# Tuning a nanobody against chorismate mutase

The target is chorismate mutase, an enzyme that converts chorismate to prephenate in aromatic amino acid biosynthesis.

Target sequence: MSKLRGVRGATTVTLNEKSEILTATAELLREMVRKNGIETDDIASAIITMTEDLDAVFPAQAAREFLKWEHVPLMCAKEISVEGSLKCCIRVMLHINTDKSPHEIQHIFQREAVRLRPDLVKE

Starting nanobody: QVQLQESGGGLVQAGGSLRLSCAASGRTLSIYAVGWYRQAPGKERELVATIFSDGDTMYADSVRGRFTIARDNAKNTVYLQMNSLNPEDTAVYYCNARLERGGILLSESYWGQGTQVTVSS

Backbone model:
């Protein structure tokens, strides 16, 4: 029986530039989909946040342009500013319909965001 | 540690084709995701296509169906076949290699120096 599950992802960029943000977001979304075997029609929603130092483009544009997510509900938001937190960071929460149990979900952390969950990056 | 050299650019008429090459030395590209980017005068650099270490590919909408990215690990080279070129494809094209480990894209990356593509109408 299919259930709703959350899939988390995060990545970083080095520059507040449209190309950097869209590329990093597209790569992250692709890997989240690939590692969890997600079909686009099973994505109930996607929330994409950026830290306040990133504002050159809406990262959701990457989903439309590179992944062809024409009908997936997307929302972009600003990340909470906490002193010492990771800068230039893009985070994603996907809500998917899936048969996977919670422990079978693979959360994806790329670039400098691997530091948030080093336990998830295998040697 | 990885050095990338692009080649294959030049002047071509609209509707024509070019094949760009990104040759690597220092390390095998097989453990890298390799992307082609382009930058037209006065514009920001943009991703055109990526080929991942497992052979999966990703394309920008503006080139989907016209451009094909391919990897040849034996020659340590990644190619971008560009067909049906139009003047809007005029740009300097760069390749970028980003380290993958366990299927995860990491921060380590390398850029080539670029090759000019000019499409005349």
């Amino acid at each position: 029986m299919s259930k709703l599950r959350g899939v988390r992802g995060a990545t970083t960029v080095t520059l507040n530039e449209k190309s950097e943000i869209l590329t990093a977001t597209a790569e992250l979304l692709r890997e989240m989909v690939r590692k969890n075997g997600i079909e686009t029609d099973d994505i109930a929603s996607a929330i994409i946040t950026m830290t306040e130092d990133l504002d050159a483009v809406f990262p959701a544009q990457a989903a439309r342009e590179f992944l062809k997510w024409e009908h997936v509900p997307l929302m972009c938001a600003k990340e909470i500013s906490v002193e010492g937190s990771l800068k230039c960071c893009i985070r994603v929460m996907l809500h998917i319909n899936t048969d996977k149990s919670p422990h079978e979900i693979q959360h994806i952390f790329q670039r400098e965001a691997v530091r948030l969950r080093p336990d998830l990056v295998k040697e | 540690q990885v050095q990338l050299q692009e080649s294959g650019g030049g002047l071509v008429q609209a509707g024509g084709s070019l094949r760009l090459s990104c040759a690597a030395s220092g390390r095998t590209l097989s453990i890298y995701a390799v992307g082609w980017y382009r930058q037209a005068p006065g514009k920001e650099r943009e991703l055109v296509a990526t080929i991942f270490s497992d052979g999966d590919t990703m394309y920008a909408d503006s080139v989907r169906g016209r451009f094909t990215i391919a990897r040849d690990n034996a020659k340590n080279t990644v190619y971008l076949q560009m067909n049906s070129l139009n003047p809007e494809d005029t740009a300097v094209y760069y390749c970028n290699a980003r380290l993958e480990r366990g299927g995860i894209l990491l921060s380590e990356s390398y850029w080539g120096q670029g090759t000019q593509v000019t499409v005349s109408s």

The site on the target combines helical residues, including T23, E27, R30, R34, K35, F66 and E112, with strand residue Q110 and loop residues K68 and R111. Numbering is sequential along each chain and follows no antibody scheme.

All structures and binding outcomes here come from computation, not measurement. Each trial makes substitutions in the nanobody's framework or binding loops (CDRs) and is compared with the working design, the best so far.

## Trial 1

Problem: In CDR3, S107 hydrogen-bonds to the side chain and backbone of target E112. What does S107->Y do?

Solution: Predicted binding is greatly reduced, and the model cannot place the nanobody reliably. A bulky ring probably does not fit where the small serine sits.

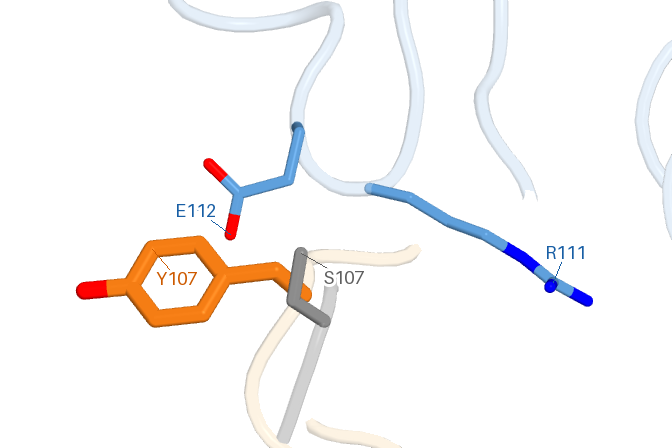
S107->Y beside target R111 and E112, with the old side chain gray, the new one orange and target residues blue. Each close-up shows one of several predicted models, with close polar atoms joined by dashes; the text follows the consensus of the predictions, so the two can differ.

## Trial 2

Problem: M58 in CDR2 rests against target A26 and F66, while S107 bonds to target E112. How does M58->Y + S107->H fare?

Solution: The pair is predicted to be strongly deleterious, with no dependable binding geometry. Either new ring could crowd the interface, but their effects cannot be separated.

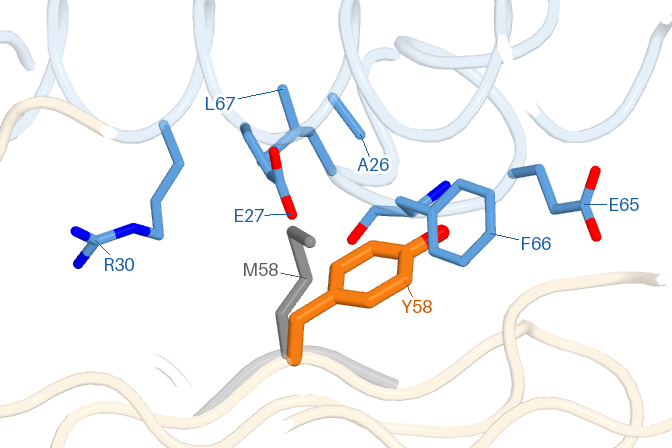
M58->Y overlaid on the earlier pose, with target A26, E27, R30, E65, F66 and L67.

## Trial 3

Problem: F52 in CDR2 lies against target E27 and R30. What follows from F52->L?

Solution: The variant is predicted to bind far more weakly, and its placement is uncertain. Leucine is also hydrophobic, so the flat ring itself seems to matter, perhaps by covering the carbon stretches of these charged side chains.

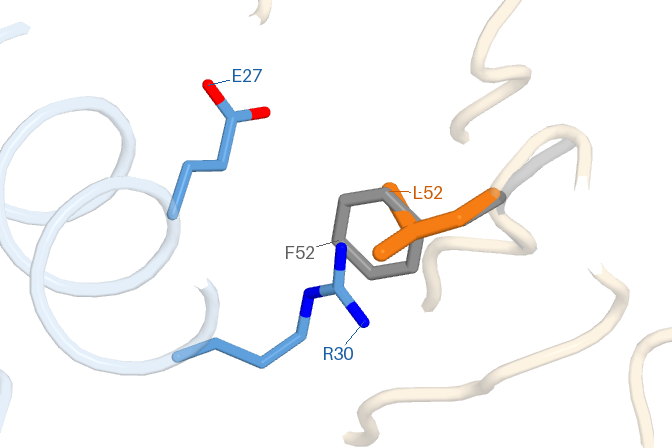
F52->L overlaid on the earlier pose, with target E27 and R30.

## Trial 4

Problem: L99 in CDR3 makes no consistent contact with the target. What is the effect of L99->P?

Solution: Predicted binding is essentially unchanged, and L99 stays. Proline also lacks a consistent contact. Elsewhere, binder R98 trades packing on target R111 for a salt bridge to target E27, binder R64 bonds to the backbone of target F66, and binder I104 meets target V121. The loop appears to adjust without net benefit.

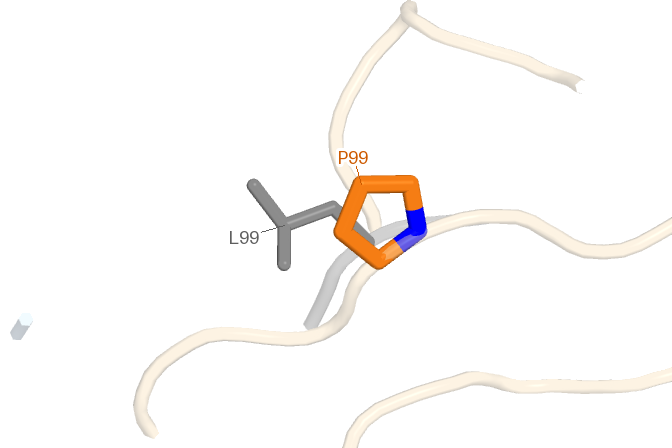
L99->P, with no target residue close enough to draw.

## Trial 5

Problem: T50 in CDR2 only grazes target E27. How does T50->R affect the complex?

Solution: It is predicted to destabilize the complex severely, and no trustworthy arrangement emerges. Although arginine can pair with glutamate, there is probably too little room here for its long side chain.

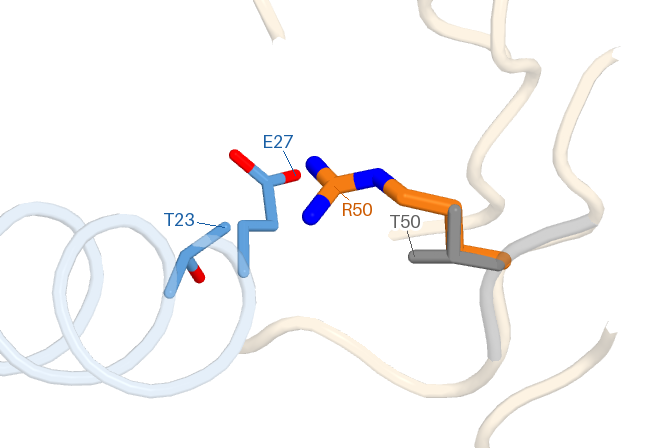
T50->R overlaid on the earlier pose, with target T23 and E27.

## Trial 6

Problem: R101 in CDR3 leans on E123, the target's terminal residue. What happens with R101->Y?

Solution: By the model, the variant is much less likely to bind and has no clear docking position. Losing a positive charge near the acidic chain end may contribute, as may the rigid ring.

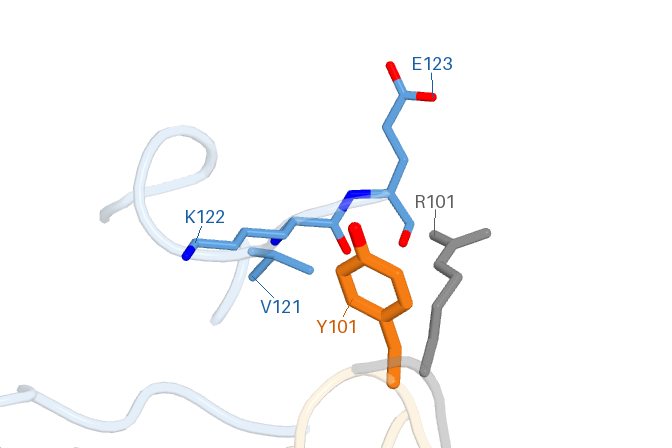
R101->Y overlaid on the earlier pose, with target V121, K122 and E123.

## Trial 7

Problem: D54 in CDR2 forms a salt bridge with target R34. What does D54->T do?

Solution: Predicted binding is sharply reduced, leaving no reliable contacts to inspect. Threonine is polar but uncharged, so the missing salt bridge is a likely cause.

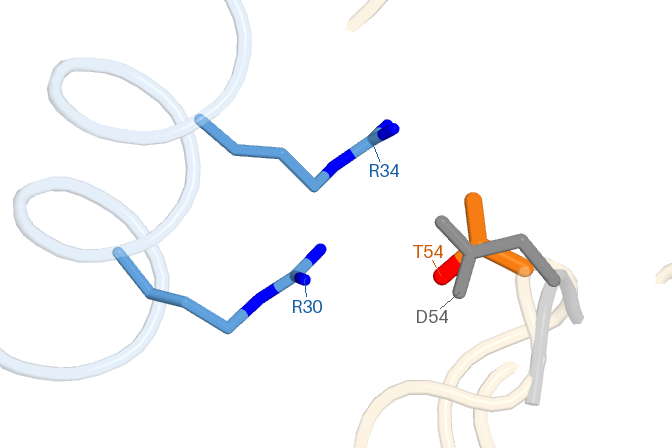
D54->T overlaid on the earlier pose, with target R30 and R34.

## Trial 8

Problem: The working design is still the starting nanobody, with S107 hydrogen-bonded to target E112. How does S107->T compare?

Solution: It is predicted to bind more tightly and becomes the working design. T107 packs against target R111 and E112 in place of serine's hydrogen bonds, while binder E44 loses its bond to the backbone of target K18. An extra methyl group plausibly fills a space too small for tyrosine.

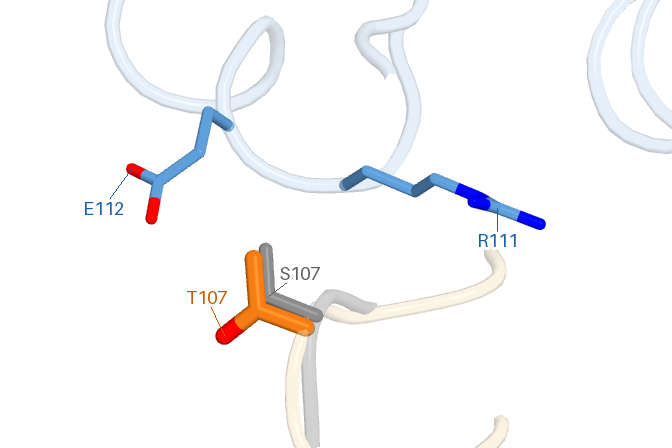
S107->T beside target R111 and E112.

## Trial 9

Problem: Binder D54 now forms salt bridges with target R30 and R34, and binder R101 brushes target K122 and E123. What comes of D54->T + R101->K?

Solution: Together they are predicted to be highly deleterious, and the complex cannot be modelled with confidence. Losing the acid may be explanation enough, given trial 7, so lysine's own effect remains unknown.

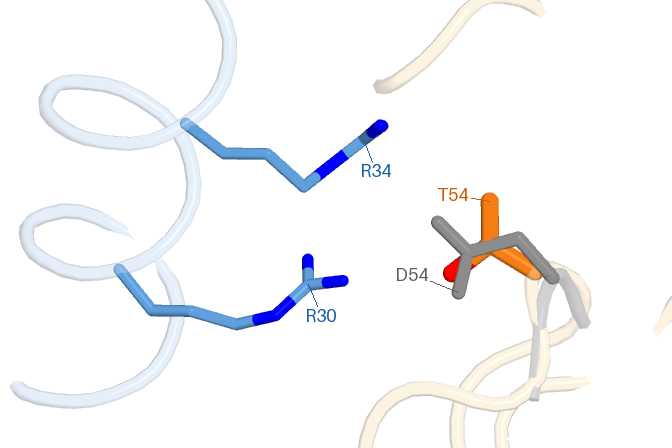
D54->T overlaid on the earlier pose, near target R30 and R34.

## Trial 10

Problem: Y59 in CDR2 lightly touches target E65 and F66, and I104 in CDR3 packs against target I108 and Q110. What does Y59->H + I104->V do?

Solution: Predicted binding is reduced. H59 keeps the same light contacts, while V104 only skims target F109, Q110, V114 and V121. Binder E44 regains its bond to target K18. Looser packing by the shorter valine may be responsible, though neither substitution is tested alone.

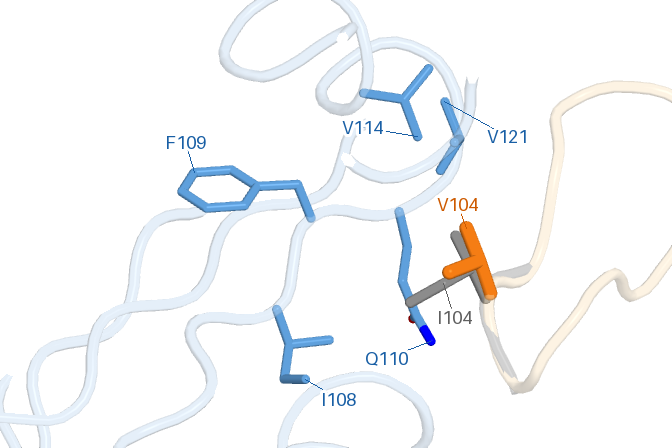
I104->V among target I108, F109, Q110, V114 and V121.

## Trial 11

Problem: In CDR3, the G102 backbone hydrogen-bonds to target K35. Binder L105 contacts target E27 and Q110 and bonds backbone to backbone with target R111. How does G102->S + L105->D fare?

Solution: The variant is predicted to bind much more weakly, with no convincing fit. Aspartate would remove hydrophobic packing and put negative charge near target E27, a plausible cause, although serine may contribute.

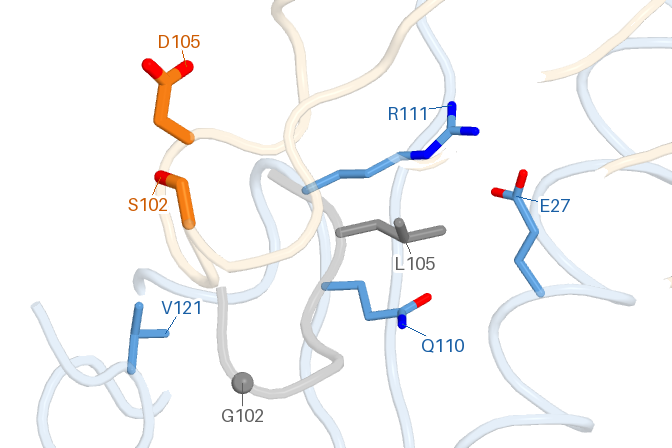
G102->S + L105->D overlaid on the earlier pose, with target E27, Q110, R111 and V121.

## Trial 12

Problem: Binder G102 reaches target K35 through its backbone. What does G102->A do?

Solution: The substitution is predicted to be neutral and is not kept. Alanine preserves the hydrogen bond, which needs no side chain, and its methyl group seems to add nothing useful.

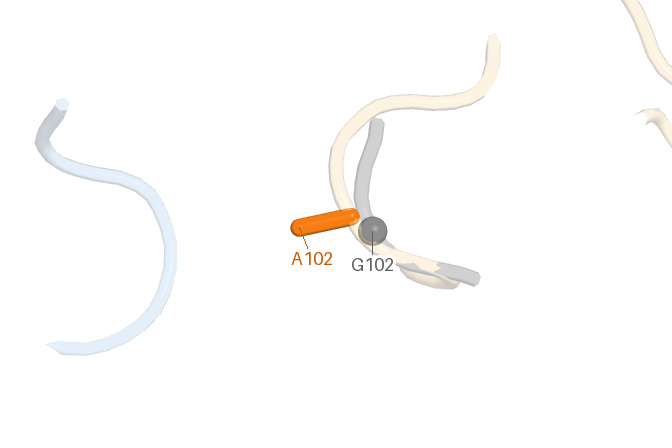
G102->A, with no target residue near enough to show.

## Trial 13

Problem: Binder L105 sits against target E27 and Q110, its backbone paired with that of target R111. What is the effect of L105->V?

Solution: Predicted binding is greatly improved, and V105 joins T107 in the working design. Valine retains those contacts and also packs against target R111. Binder Y37 gains packing on target S19 and a hydrogen bond to target T23, and binder E44 meets target K18. Binder R45, M58 and R98 lose contacts with target S19, F66 and R111, respectively. Valine favors an extended backbone, which may support the strand-like pairing.

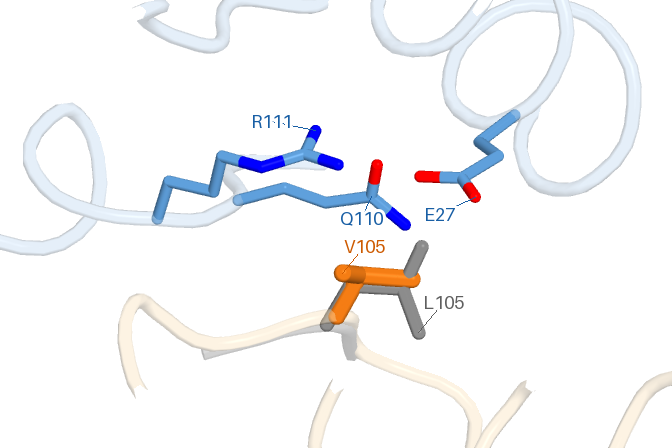
L105->V beside target E27, Q110 and R111.

## Trial 14

Problem: Binder D54 pairs with the positive charges of target R30 and R34. What follows from D54->S?

Solution: It is predicted to destabilize the complex markedly. Serine merely grazes target R30, and binder Y37 and V105 lose their packing on target S19 and R111, respectively. As with threonine, a hydroxyl apparently cannot replace the negative charge.

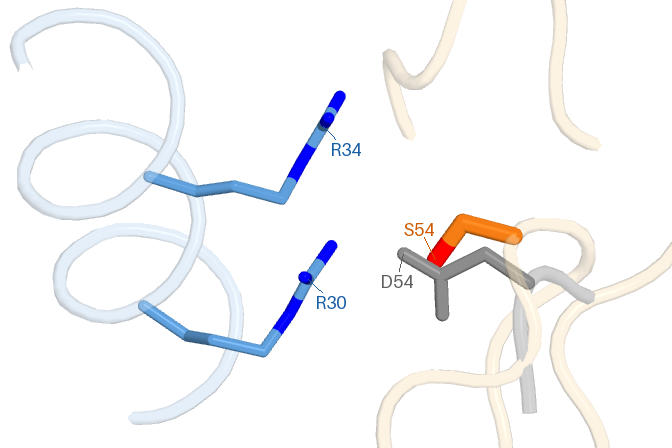
D54->S beside target R30 and R34.

## Trial 15

Problem: Neither L29 in CDR1 nor E100 in CDR3 touches the target consistently. What does L29->S + E100->T do?

Solution: The pair is predicted to be beneficial, and both enter the working design. Neither new residue makes a lasting contact, but binder Y32 now packs against target E27 and hydrogen-bonds to target R30 and E31. Binder E44, L47 and D56 lose packing on target K18, T23 and R30, respectively. The gain may come indirectly from repositioned loops, and neither substitution can be credited alone.

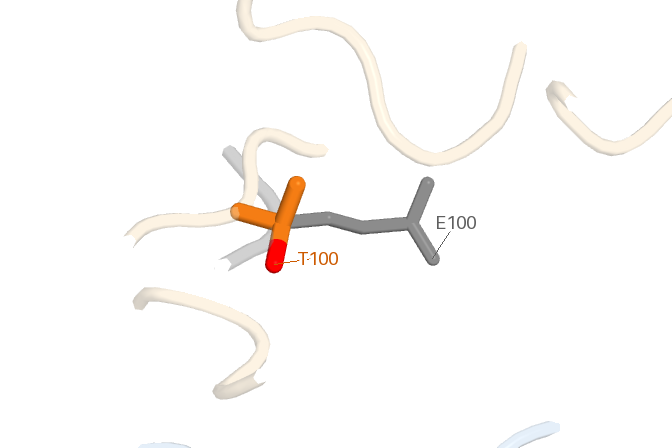
E100->T, with no target residue close enough to draw.

## Trial 16

Problem: Binder F52 covers target E27 and R30, while L106 in CDR3 just reaches target R111. How does F52->N + L106->F compare?

Solution: This variant is far less likely to bind, by the model, and its orientation is unresolved. As in trial 3, removing the ring at position 52 is a likely cause, although F106 may also matter.

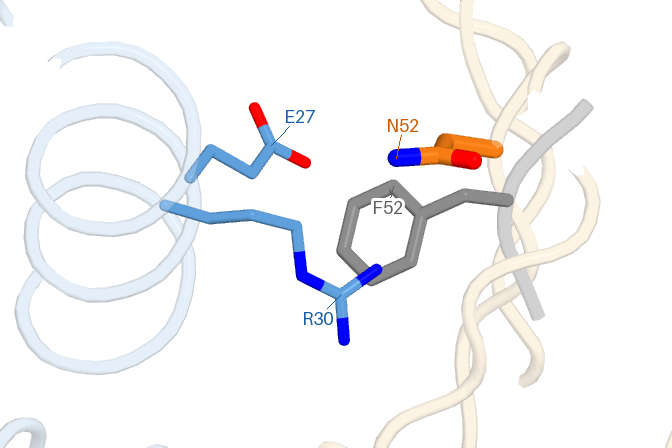
F52->N overlaid on the earlier pose, with target E27 and R30.

## Trial 17

Problem: In CDR3, the G103 backbone now hydrogen-bonds to target K35, and binder L106 brushes target R111. What results from G103->D + L106->V?

Solution: Predicted binding is about unchanged, so the working design stands. D103 forms a salt bridge with target K35 but sits near negatively charged target E31, and V106 still only brushes target R111. Binder Y32 loses its hydrogen bonds to target R30 and E31, along with its packing on the latter. Gains and losses may cancel.

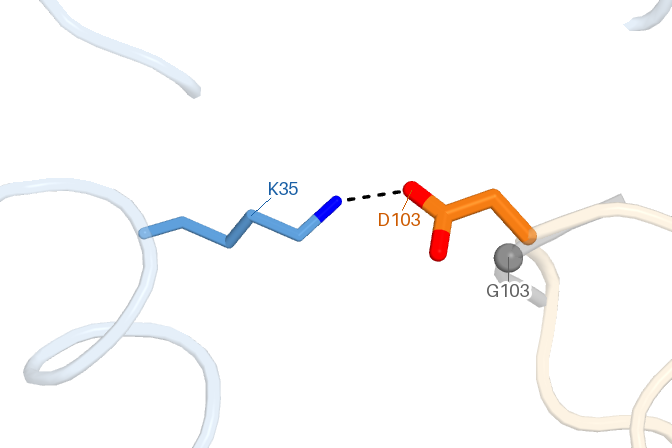
G103->D beside target K35.

## What this target wants from a binder

The best design comes from trial 15. It carries L29->S + E100->T + L105->V + S107->T and is predicted to bind far more tightly than the start, with a confidently modelled interface.

Final sequence: QVQLQESGGGLVQAGGSLRLSCAASGRTSSIYAVGWYRQAPGKERELVATIFSDGDTMYADSVRGRFTIARDNAKNTVYLQMNSLNPEDTAVYYCNARLTRGGIVLTESYWGQGTQVTVSS

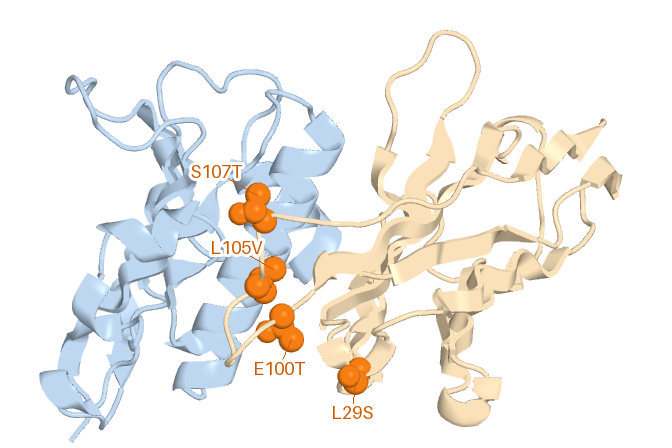
The whole final complex, with the target pale blue, the binder pale orange and side chains that differ from the start as orange spheres.

Along the target helix bearing E27 and R30, the predictions favor an aromatic ring at binder position 52 and an acid at 54. In the final model, binder D54 and D56 both form salt bridges with target R30, binder R98 pairs with target E27, and binder Y32 adds hydrogen bonds.

Against target Q110 to E112, they favor compact, beta-branched side chains: valine at binder position 105, paired through its backbone with target R111, and threonine at 107, which hydrogen-bonds to target E112 in the final model. Binder L47, M58 and A60 also form a hydrophobic patch around target F66, though none is varied alone.

The predictions argue against neutralizing binder D54, removing the ring of F52, placing arginine at 50, or placing tyrosine at 101 or 107. An acid at 105 and a shorter side chain at 104 are also suspect, on the evidence of paired substitutions only. Loop positions without direct contacts deserve attention, since changing them may bring a neighbor onto the target.